# Side-chain variants of a nanobody against GrpE

The site on the nucleotide exchange factor GrpE from Chitinophagaceae posed a problem of mixed chemistry. Its helices carried several acidic side chains and a lysine, while its strands and loops offered leucines among polar groups. A binder had to accommodate both charges, cover nonpolar surface and replace the hydrogen bonds that buried groups would otherwise make with water.

The target sequence: MAPAFYIVNKYPIMPQHLWIKMANLVFELEKKLSTSQPSTGIVRNIDRMKTVLEEAGLLLLNPLGEPYNEARTDLEASITGEATGKLHVLDVIKPIVYTQQEGSRSLLQKGVVIVGNK

The starting nanobody: DVQLVESGGGLVQPGGSLRLSCAASGRISSDYVMGWFRQAPGKEREFIGAIILRISLPYYALSEKGRFTISRDNSKNTLYLQMNSLRPEDTAVYYCAAGRQAGFSERLYDYWGQGTLVTVSS

Predicted complex (target, then binder):
Amino acid sequence: MAPAFYIVNKYPIMPQHLWIKMANLVFELEKKLSTSQPSTGIVRNIDRMKTVLEEAGLLLLNPLGEPYNEARTDLEASITGEATGKLHVLDVIKPIVYTQQEGSRSLLQKGVVIVGNK
Amino acid sequence: DVQLVESGGGLVQPGGSLRLSCAASGRISSDYVMGWFRQAPGKEREFIGAIILRISLPYYALSEKGRFTISRDNSKNTLYLQMNSLRPEDTAVYYCAAGRQAGFSERLYDYWGQGTLVTVSS
């Protein structure tokens, strides 16, 4: 008599941290492809993934090029080069991630950036 | 390619209101973020606000504090900027822009209109 095969039947709600990990992967993929000329099919797949993230309630902001100072609470920054004068975001490793809510936003992930002089 | 044309600028008195329009021609898909910038004489271009078209979600620079509202026409490729309680320091050339990522920096926007002048003066 063959042993019975069974599965614990659970329907997990995807945890917020997995949505954020997926957001980071999609962001990284788009960034890597921006330095090549990807096919329109690949671009469409990226756009479809961004739609899924937004439908899950995530808002991704790219802080590239923004001014930086230590009063910013939405960034984790590493300084490169001479840190004289006004600092700006030179490179974005991870996006800033918020919840999408009218009138208020919850910060889910600080942007991970490299800052320096323009 | 995408072409953007702003209109609706002009002279307005302090405390007044003005609505700017941005007509998009060519292929604008719902995958774009469309936004408004302005540049006052002698100053750097400044982000005002944008809308993520895919989800119709606007976001704004904190400095505007609810005086400006971004909307779009559901039936047309047109973006609006409603400006209320205008002040002389709002005098600037206003630009419409489109890009593929949400953010505040002009570096994220690939397409730009020619600008429309708004003058706030008594």
């Amino acid at each position: 008599m063959a042993p019975a095969f069974y599965i614990v039947n659970k329907y997990p709600i995807m945890p917020q941290h997995l949505w954020i990990k997926m957001a980071n992967l999609v962001f990284e993929l788009e960034k890597k492809l921006s330095t090549s000329q990807p096919s329109t099919g690949i671009v469409r797949n990226i756009d479809r993934m961004k739609t899924v993230l937004e439908e899950a309630g995530l808002l991704l902001l790219n802080p590239l090029g923004e001014p930086y100072n230590e009063a910013r609470t939405d960034l984790e920054a590493s300084i490169t080069g001479e840190a004289t004068g006004k600092l700006h975001v030179l490179d974005v490793i991870k996006p800033i991630v918020y919840t999408q809510q009218e009138g208020s936003r919850s910060l889910l992930q600080k942007g991970v950036v490299i800052v320096g002089n323009k | 390619d995408v072409q953007l044309v702003e209109s609706g600028g002009g002279l307005v008195q302090p405390g007044g209101s003005l609505r700017l329009s941005c007509a998009a021609s060519g292929r604008i898909s719902s995958d774009y973020v469309m936004g408004w910038f302005r540049q006052a004489p002698g100053k750097e271009r400044e982000f005002i606000g944008a809308i993520i078209l895919r989800i119709s979600l606007p976001y704004y620079a904190l400095s505007e504090k609810g005086r400006f509202t971004i909307s779009r026409d559901n039936s047309k490729n047109t973006l609006y900027l409603q400006m209320n309680s205008l002040r002389p320091e709002d005098t600037a050339v206003y630009y419409c822009a489109a890009g593929r990522q949400a953010g505040f920096s002009e570096r994220l926007y690939d397409y730009w209109g020619q600008g429309t002048l708004v003058t706030v003066s008594s």

All structures and effects described here were computed, and none was measured. Residues are numbered sequentially along each chain. Each round tested a mutation on the incumbent, the best design up to that point.

Round 1. The CDR1 mutation D31S was examined for its effect on binding, and the prediction was a large gain over the starting design. The aspartate had rested against target D47, placing two negative charges close together. Serine kept that contact without the charge, so relief of repulsion was the likely benefit. This variant became the incumbent.

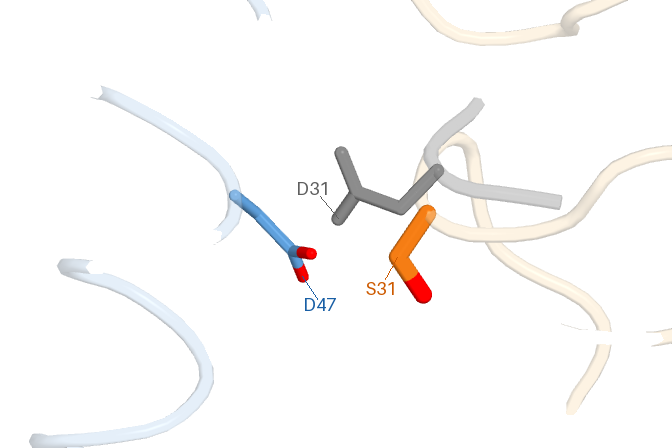
D31S beside target D47, with the old side chain in gray, the new one in orange and the target in blue. Throughout, dashed lines are the polar contacts of just the one model drawn; a bond that most other predictions lack is treated as absent in the text.

Round 2. Following R54P in CDR2, the modelled complex was far less stable. The arginine had formed a salt bridge with target E54 and lain against target K50, despite their like charges. With proline, the nanobody adopted a different pose, in which position 54 met target G65 and H88. The salt bridge may have helped to set the original orientation.

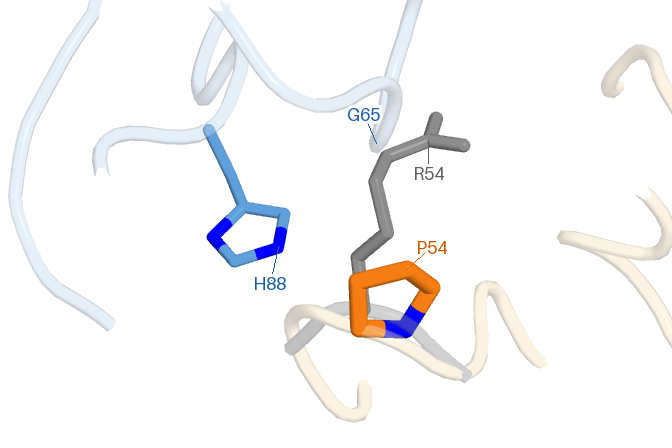
R54P with target G65 and H88, the old binder laid onto the new pose.

Round 3. The model suggested that F104T in CDR3 left affinity much lower than before. Phenylalanine had contacted target L61 and E66, whereas threonine touched only E66, adding side-chain and backbone hydrogen bonds. The pose shifted, binder R54 lost its packing against target K50, and binder S105 lost its hydrogen bond to the target L64 backbone. The new polar bonds apparently could not repay these losses.

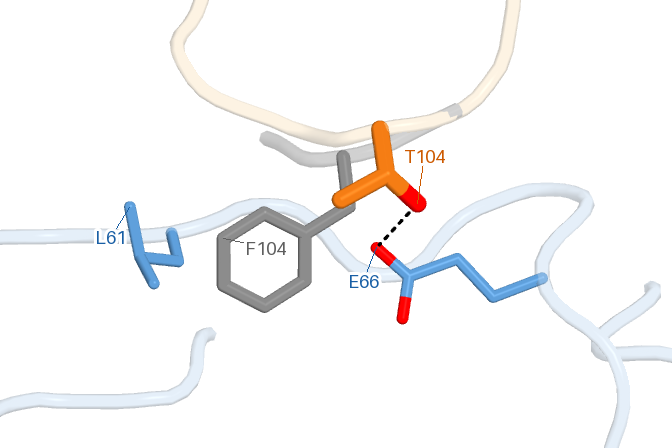
F104T with target L61 and E66.

Round 4. For Q101K in CDR3, predicted binding showed a loss relative to the incumbent. Lysine still touched target E30 but gave up the glutamine's hydrogen bond to target N62, and binder R107 came away from target L64. A positive charge beside a glutamate can look attractive, yet no salt bridge appeared, and the neutral amide seemed the better partner.

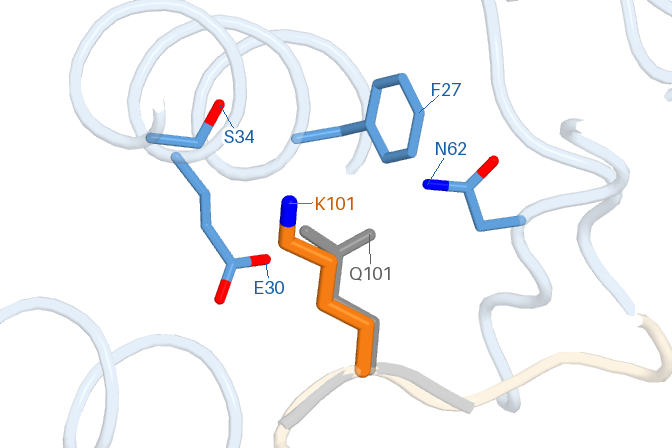
Q101K among target F27, E30, S34 and N62.

Round 5. With R54K, the complex was predicted to be much less stable. Lysine preserved the charge but only grazed target T51, losing both the salt bridge to target E54 and the contact with target K50. Binder Y32 engaged those two residues instead, without making up the difference. Arginine's longer reach and broad guanidinium group probably mattered beyond charge alone.

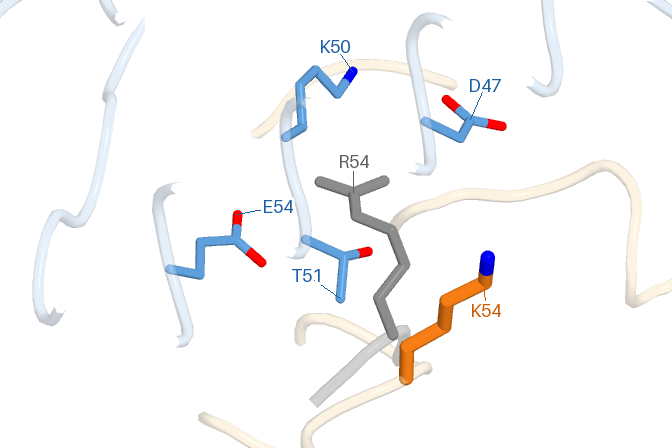
R54K with target D47, K50, T51 and E54.

Round 6. S31N lowered the computed affinity. Asparagine kept the serine's contact with target D47 and added a hydrogen bond to it. Elsewhere, binder R54 and L57 gained contacts with target T51 and L59, respectively, and binder Q101 formed a hydrogen bond to target E30. These additions did not explain the loss, and serine was retained.

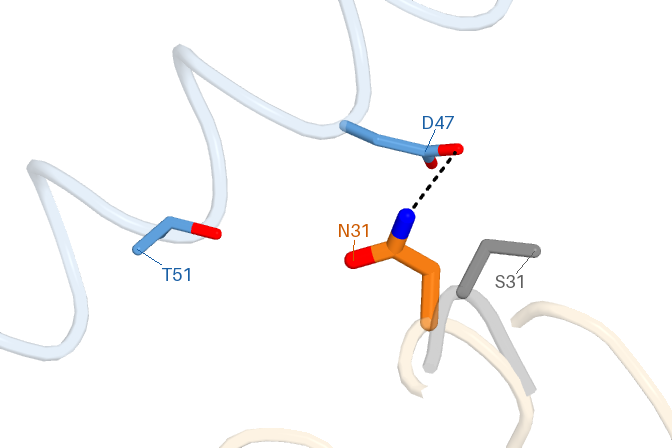
S31N near target D47 and T51.

Round 7. Binding was next assessed for Y59K in CDR2, and the prediction fell far below the incumbent. The tyrosine had lain against target L61, but the lysine variant could not be placed reliably on the target. A flexible, charged chain was presumably a poor substitute for a ring beside a leucine.

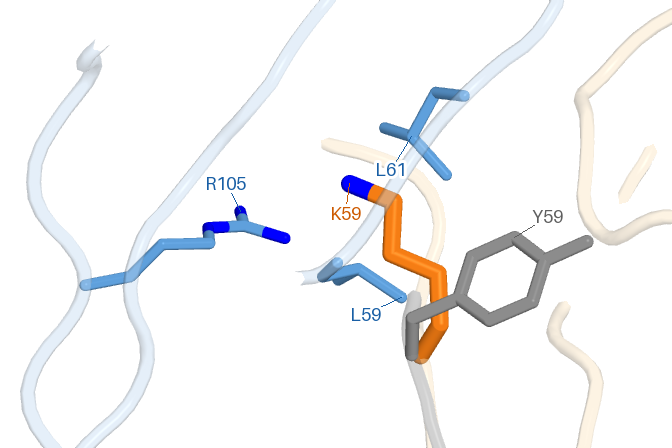
Y59K with target L59, L61 and R105.

Round 8. Following R54G, the modelled complex was less stable. The arginine's contacts with target K50 and E54 vanished, and the nanobody settled in another pose, with glycine only brushing target G65, H88 and K118. Like proline and lysine, glycine lacked the salt bridge, which strengthened the case for arginine.

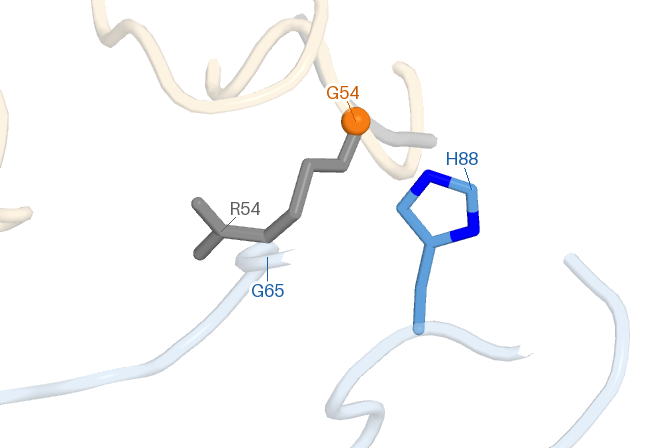
R54G with target G65 and H88, the old binder superimposed on the new pose.

Round 9. According to the model, Y59Q left affinity far lower than before. No dependable arrangement of the complex emerged once the tyrosine on target L61 was gone. Since glutamine is neutral, lysine's charge was unlikely to be the whole problem at this position, and the loss of the tyrosine itself was the simpler explanation.

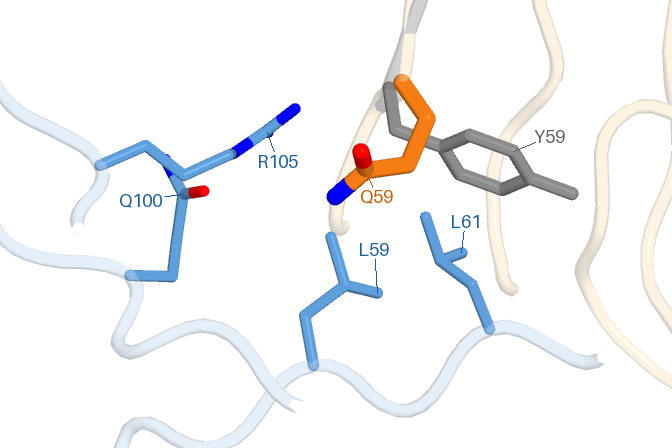
Y59Q laid onto the earlier design's pose, with target L59, L61, Q100 and R105.

Round 10. The Q101P variant showed a large loss in predicted binding. Glutamine had touched target E30 and hydrogen-bonded to target N62, while the proline variant had no well-defined binding mode. Proline removes the side-chain amide and restricts the backbone, so it may also have disturbed neighbouring binder A102, whose backbone paired with that of target N62.

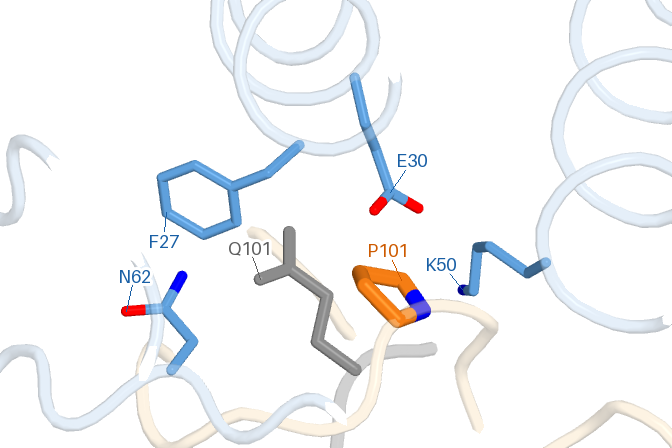
Q101P with target F27, E30, K50 and N62.

Round 11. After S105L in CDR3, the computed stability of the complex dropped sharply. Serine had sat against target G65 and hydrogen-bonded to the backbone of target L64. With leucine, the placement of the nanobody became uncertain. Both the missing hydroxyl and the added bulk so near the target's main chain were plausible causes.

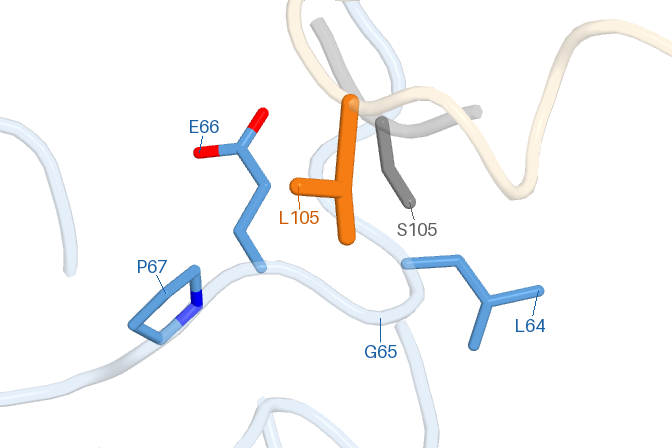
S105L beside target L64, G65, E66 and P67.

Round 12. The model indicated that Y59F greatly reduced affinity. Where tyrosine had packed against target L61, phenylalanine made only glancing contact with target L61 and R105, although binder Q101 gained a hydrogen bond to target E30. An aromatic ring alone was apparently insufficient. The hydroxyl may have helped to position it, but no hydrogen bond from that group was seen to account for so large an effect.

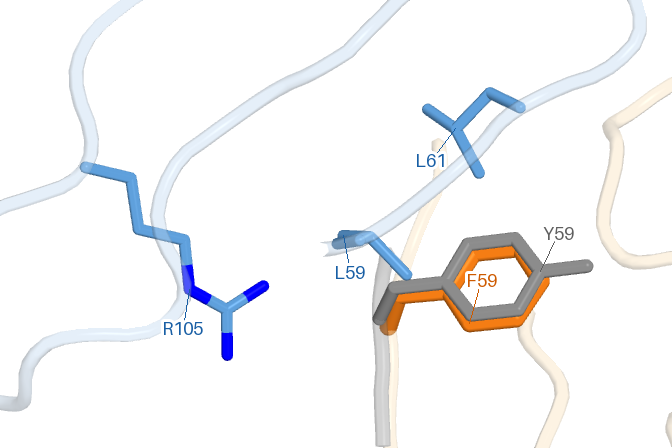
Y59F with target L59, L61 and R105.

Round 13. When F104M was examined, the predicted result was a gain in binding over the incumbent. Methionine kept the contact with target E66 and gave up the one with target L61, so the contacts offered no clear reason. Its long, flexible, nonpolar chain may have fitted more easily than the rigid ring, while filling space that threonine could not. The mutation was carried forward with D31S.

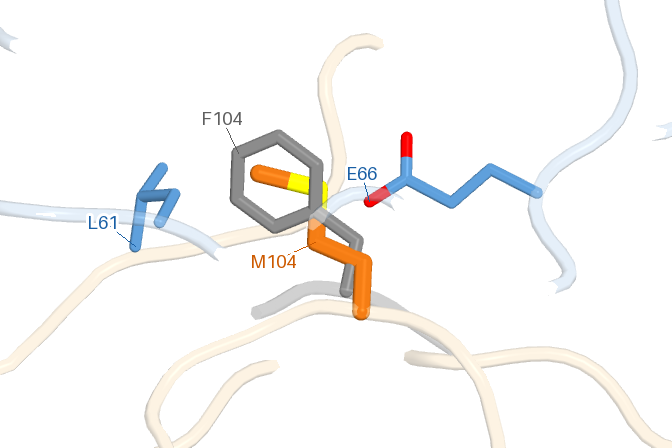
F104M with target L61 and E66.

Round 14. Following I55V in CDR2, the modelled complex was more stable. Both residues rested against target E54, and no change in contacts explained the gain. Valine keeps isoleucine's branching with one carbon fewer, which perhaps eased the fit against the helix. The incumbent now carried D31S+I55V+F104M.

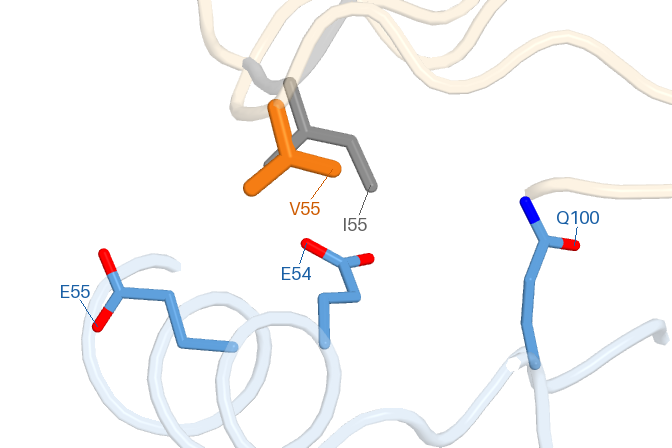
I55V near target E54, E55 and Q100.

Round 15. The calculation suggested that L108R in CDR3 left affinity much lower. Arginine touched target N62 and L64, as leucine had. Binder Q101 gained a hydrogen bond to target E30, and binder R107 a contact with target G65. However, two backbone hydrogen bonds disappeared, one linking binder P58 to target R105 and the other binder R100 to target K50. The long, charged side chain may have unsettled the wider interface.

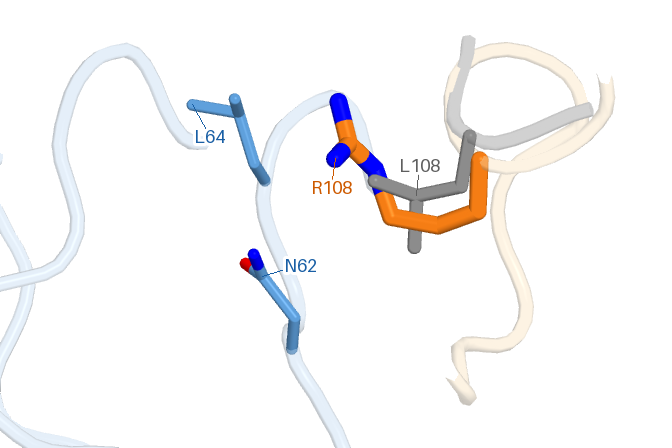
L108R with target N62 and L64.

Round 16. For S105V, predicted binding showed a large loss against the incumbent. Valine preserved the contacts with target G65 and E66 but could not hydrogen-bond to the target L64 backbone, and the bond between binder P58 and target R105 was also lost. Together with the leucine result, this pointed to the serine hydroxyl as the important feature.

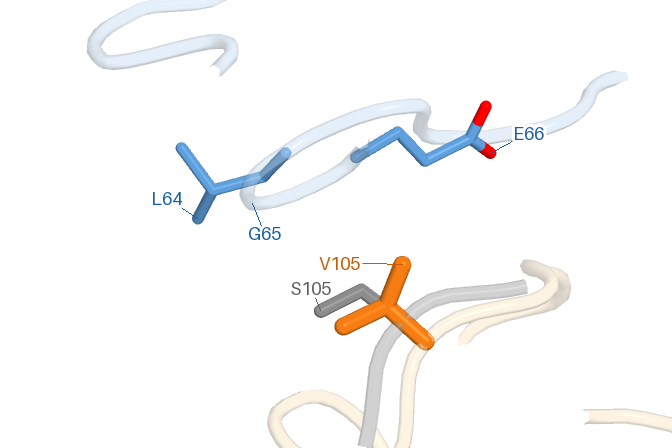
S105V beside target L64, G65 and E66.

The best design of the series was D31S+I55V+F104M, which had a confidently modelled interface and was predicted to bind far better than the start.

Its sequence: DVQLVESGGGLVQPGGSLRLSCAASGRISSSYVMGWFRQAPGKEREFIGAIILRVSLPYYALSEKGRFTISRDNSKNTLYLQMNSLRPEDTAVYYCAAGRQAGMSERLYDYWGQGTLVTVSS

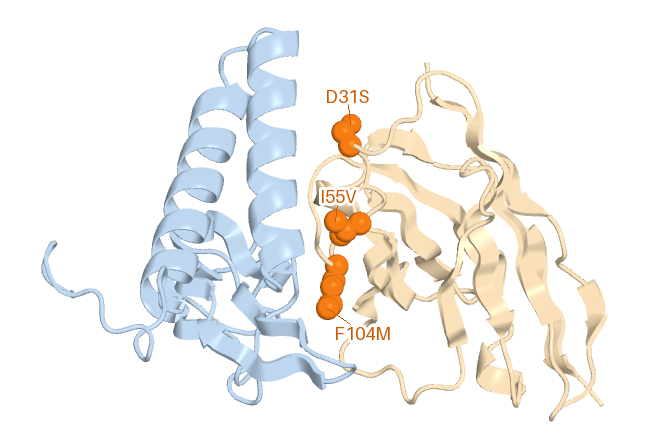
The whole final complex, with the target in pale blue, the binder in pale orange and the side chains changed by D31S+I55V+F104M as orange spheres.

On the target's helices, the predictions favored well-matched charges. Binder R54 formed a salt bridge with target E54, and binder R100, which was never varied, formed one with target D47. Binder position 31 did best with a small, neutral serine, and position 55 with a compact valine.

Along the strands and loops, the predictions favored nonpolar cover combined with specific hydrogen bonds. Binder L57, Y59 and L108 covered target L59, L61 and L64, with tyrosine preferred at position 59 even over phenylalanine. The binder's Q101 amide and A102 backbone held target N62, and its S105 hydroxyl reached the target L64 backbone. Methionine was the preferred residue at binder position 104, which made a backbone hydrogen bond to target E66 in the final model.

The predictions disfavored an acid beside target D47, a positive charge at binder positions 59, 101 or 108, proline at 54 or 101, threonine at 104 and a nonpolar residue at 105. Even conservative replacements of binder R54 and Y59 were costly in the model, and extra contacts alone were no assurance of better predicted binding.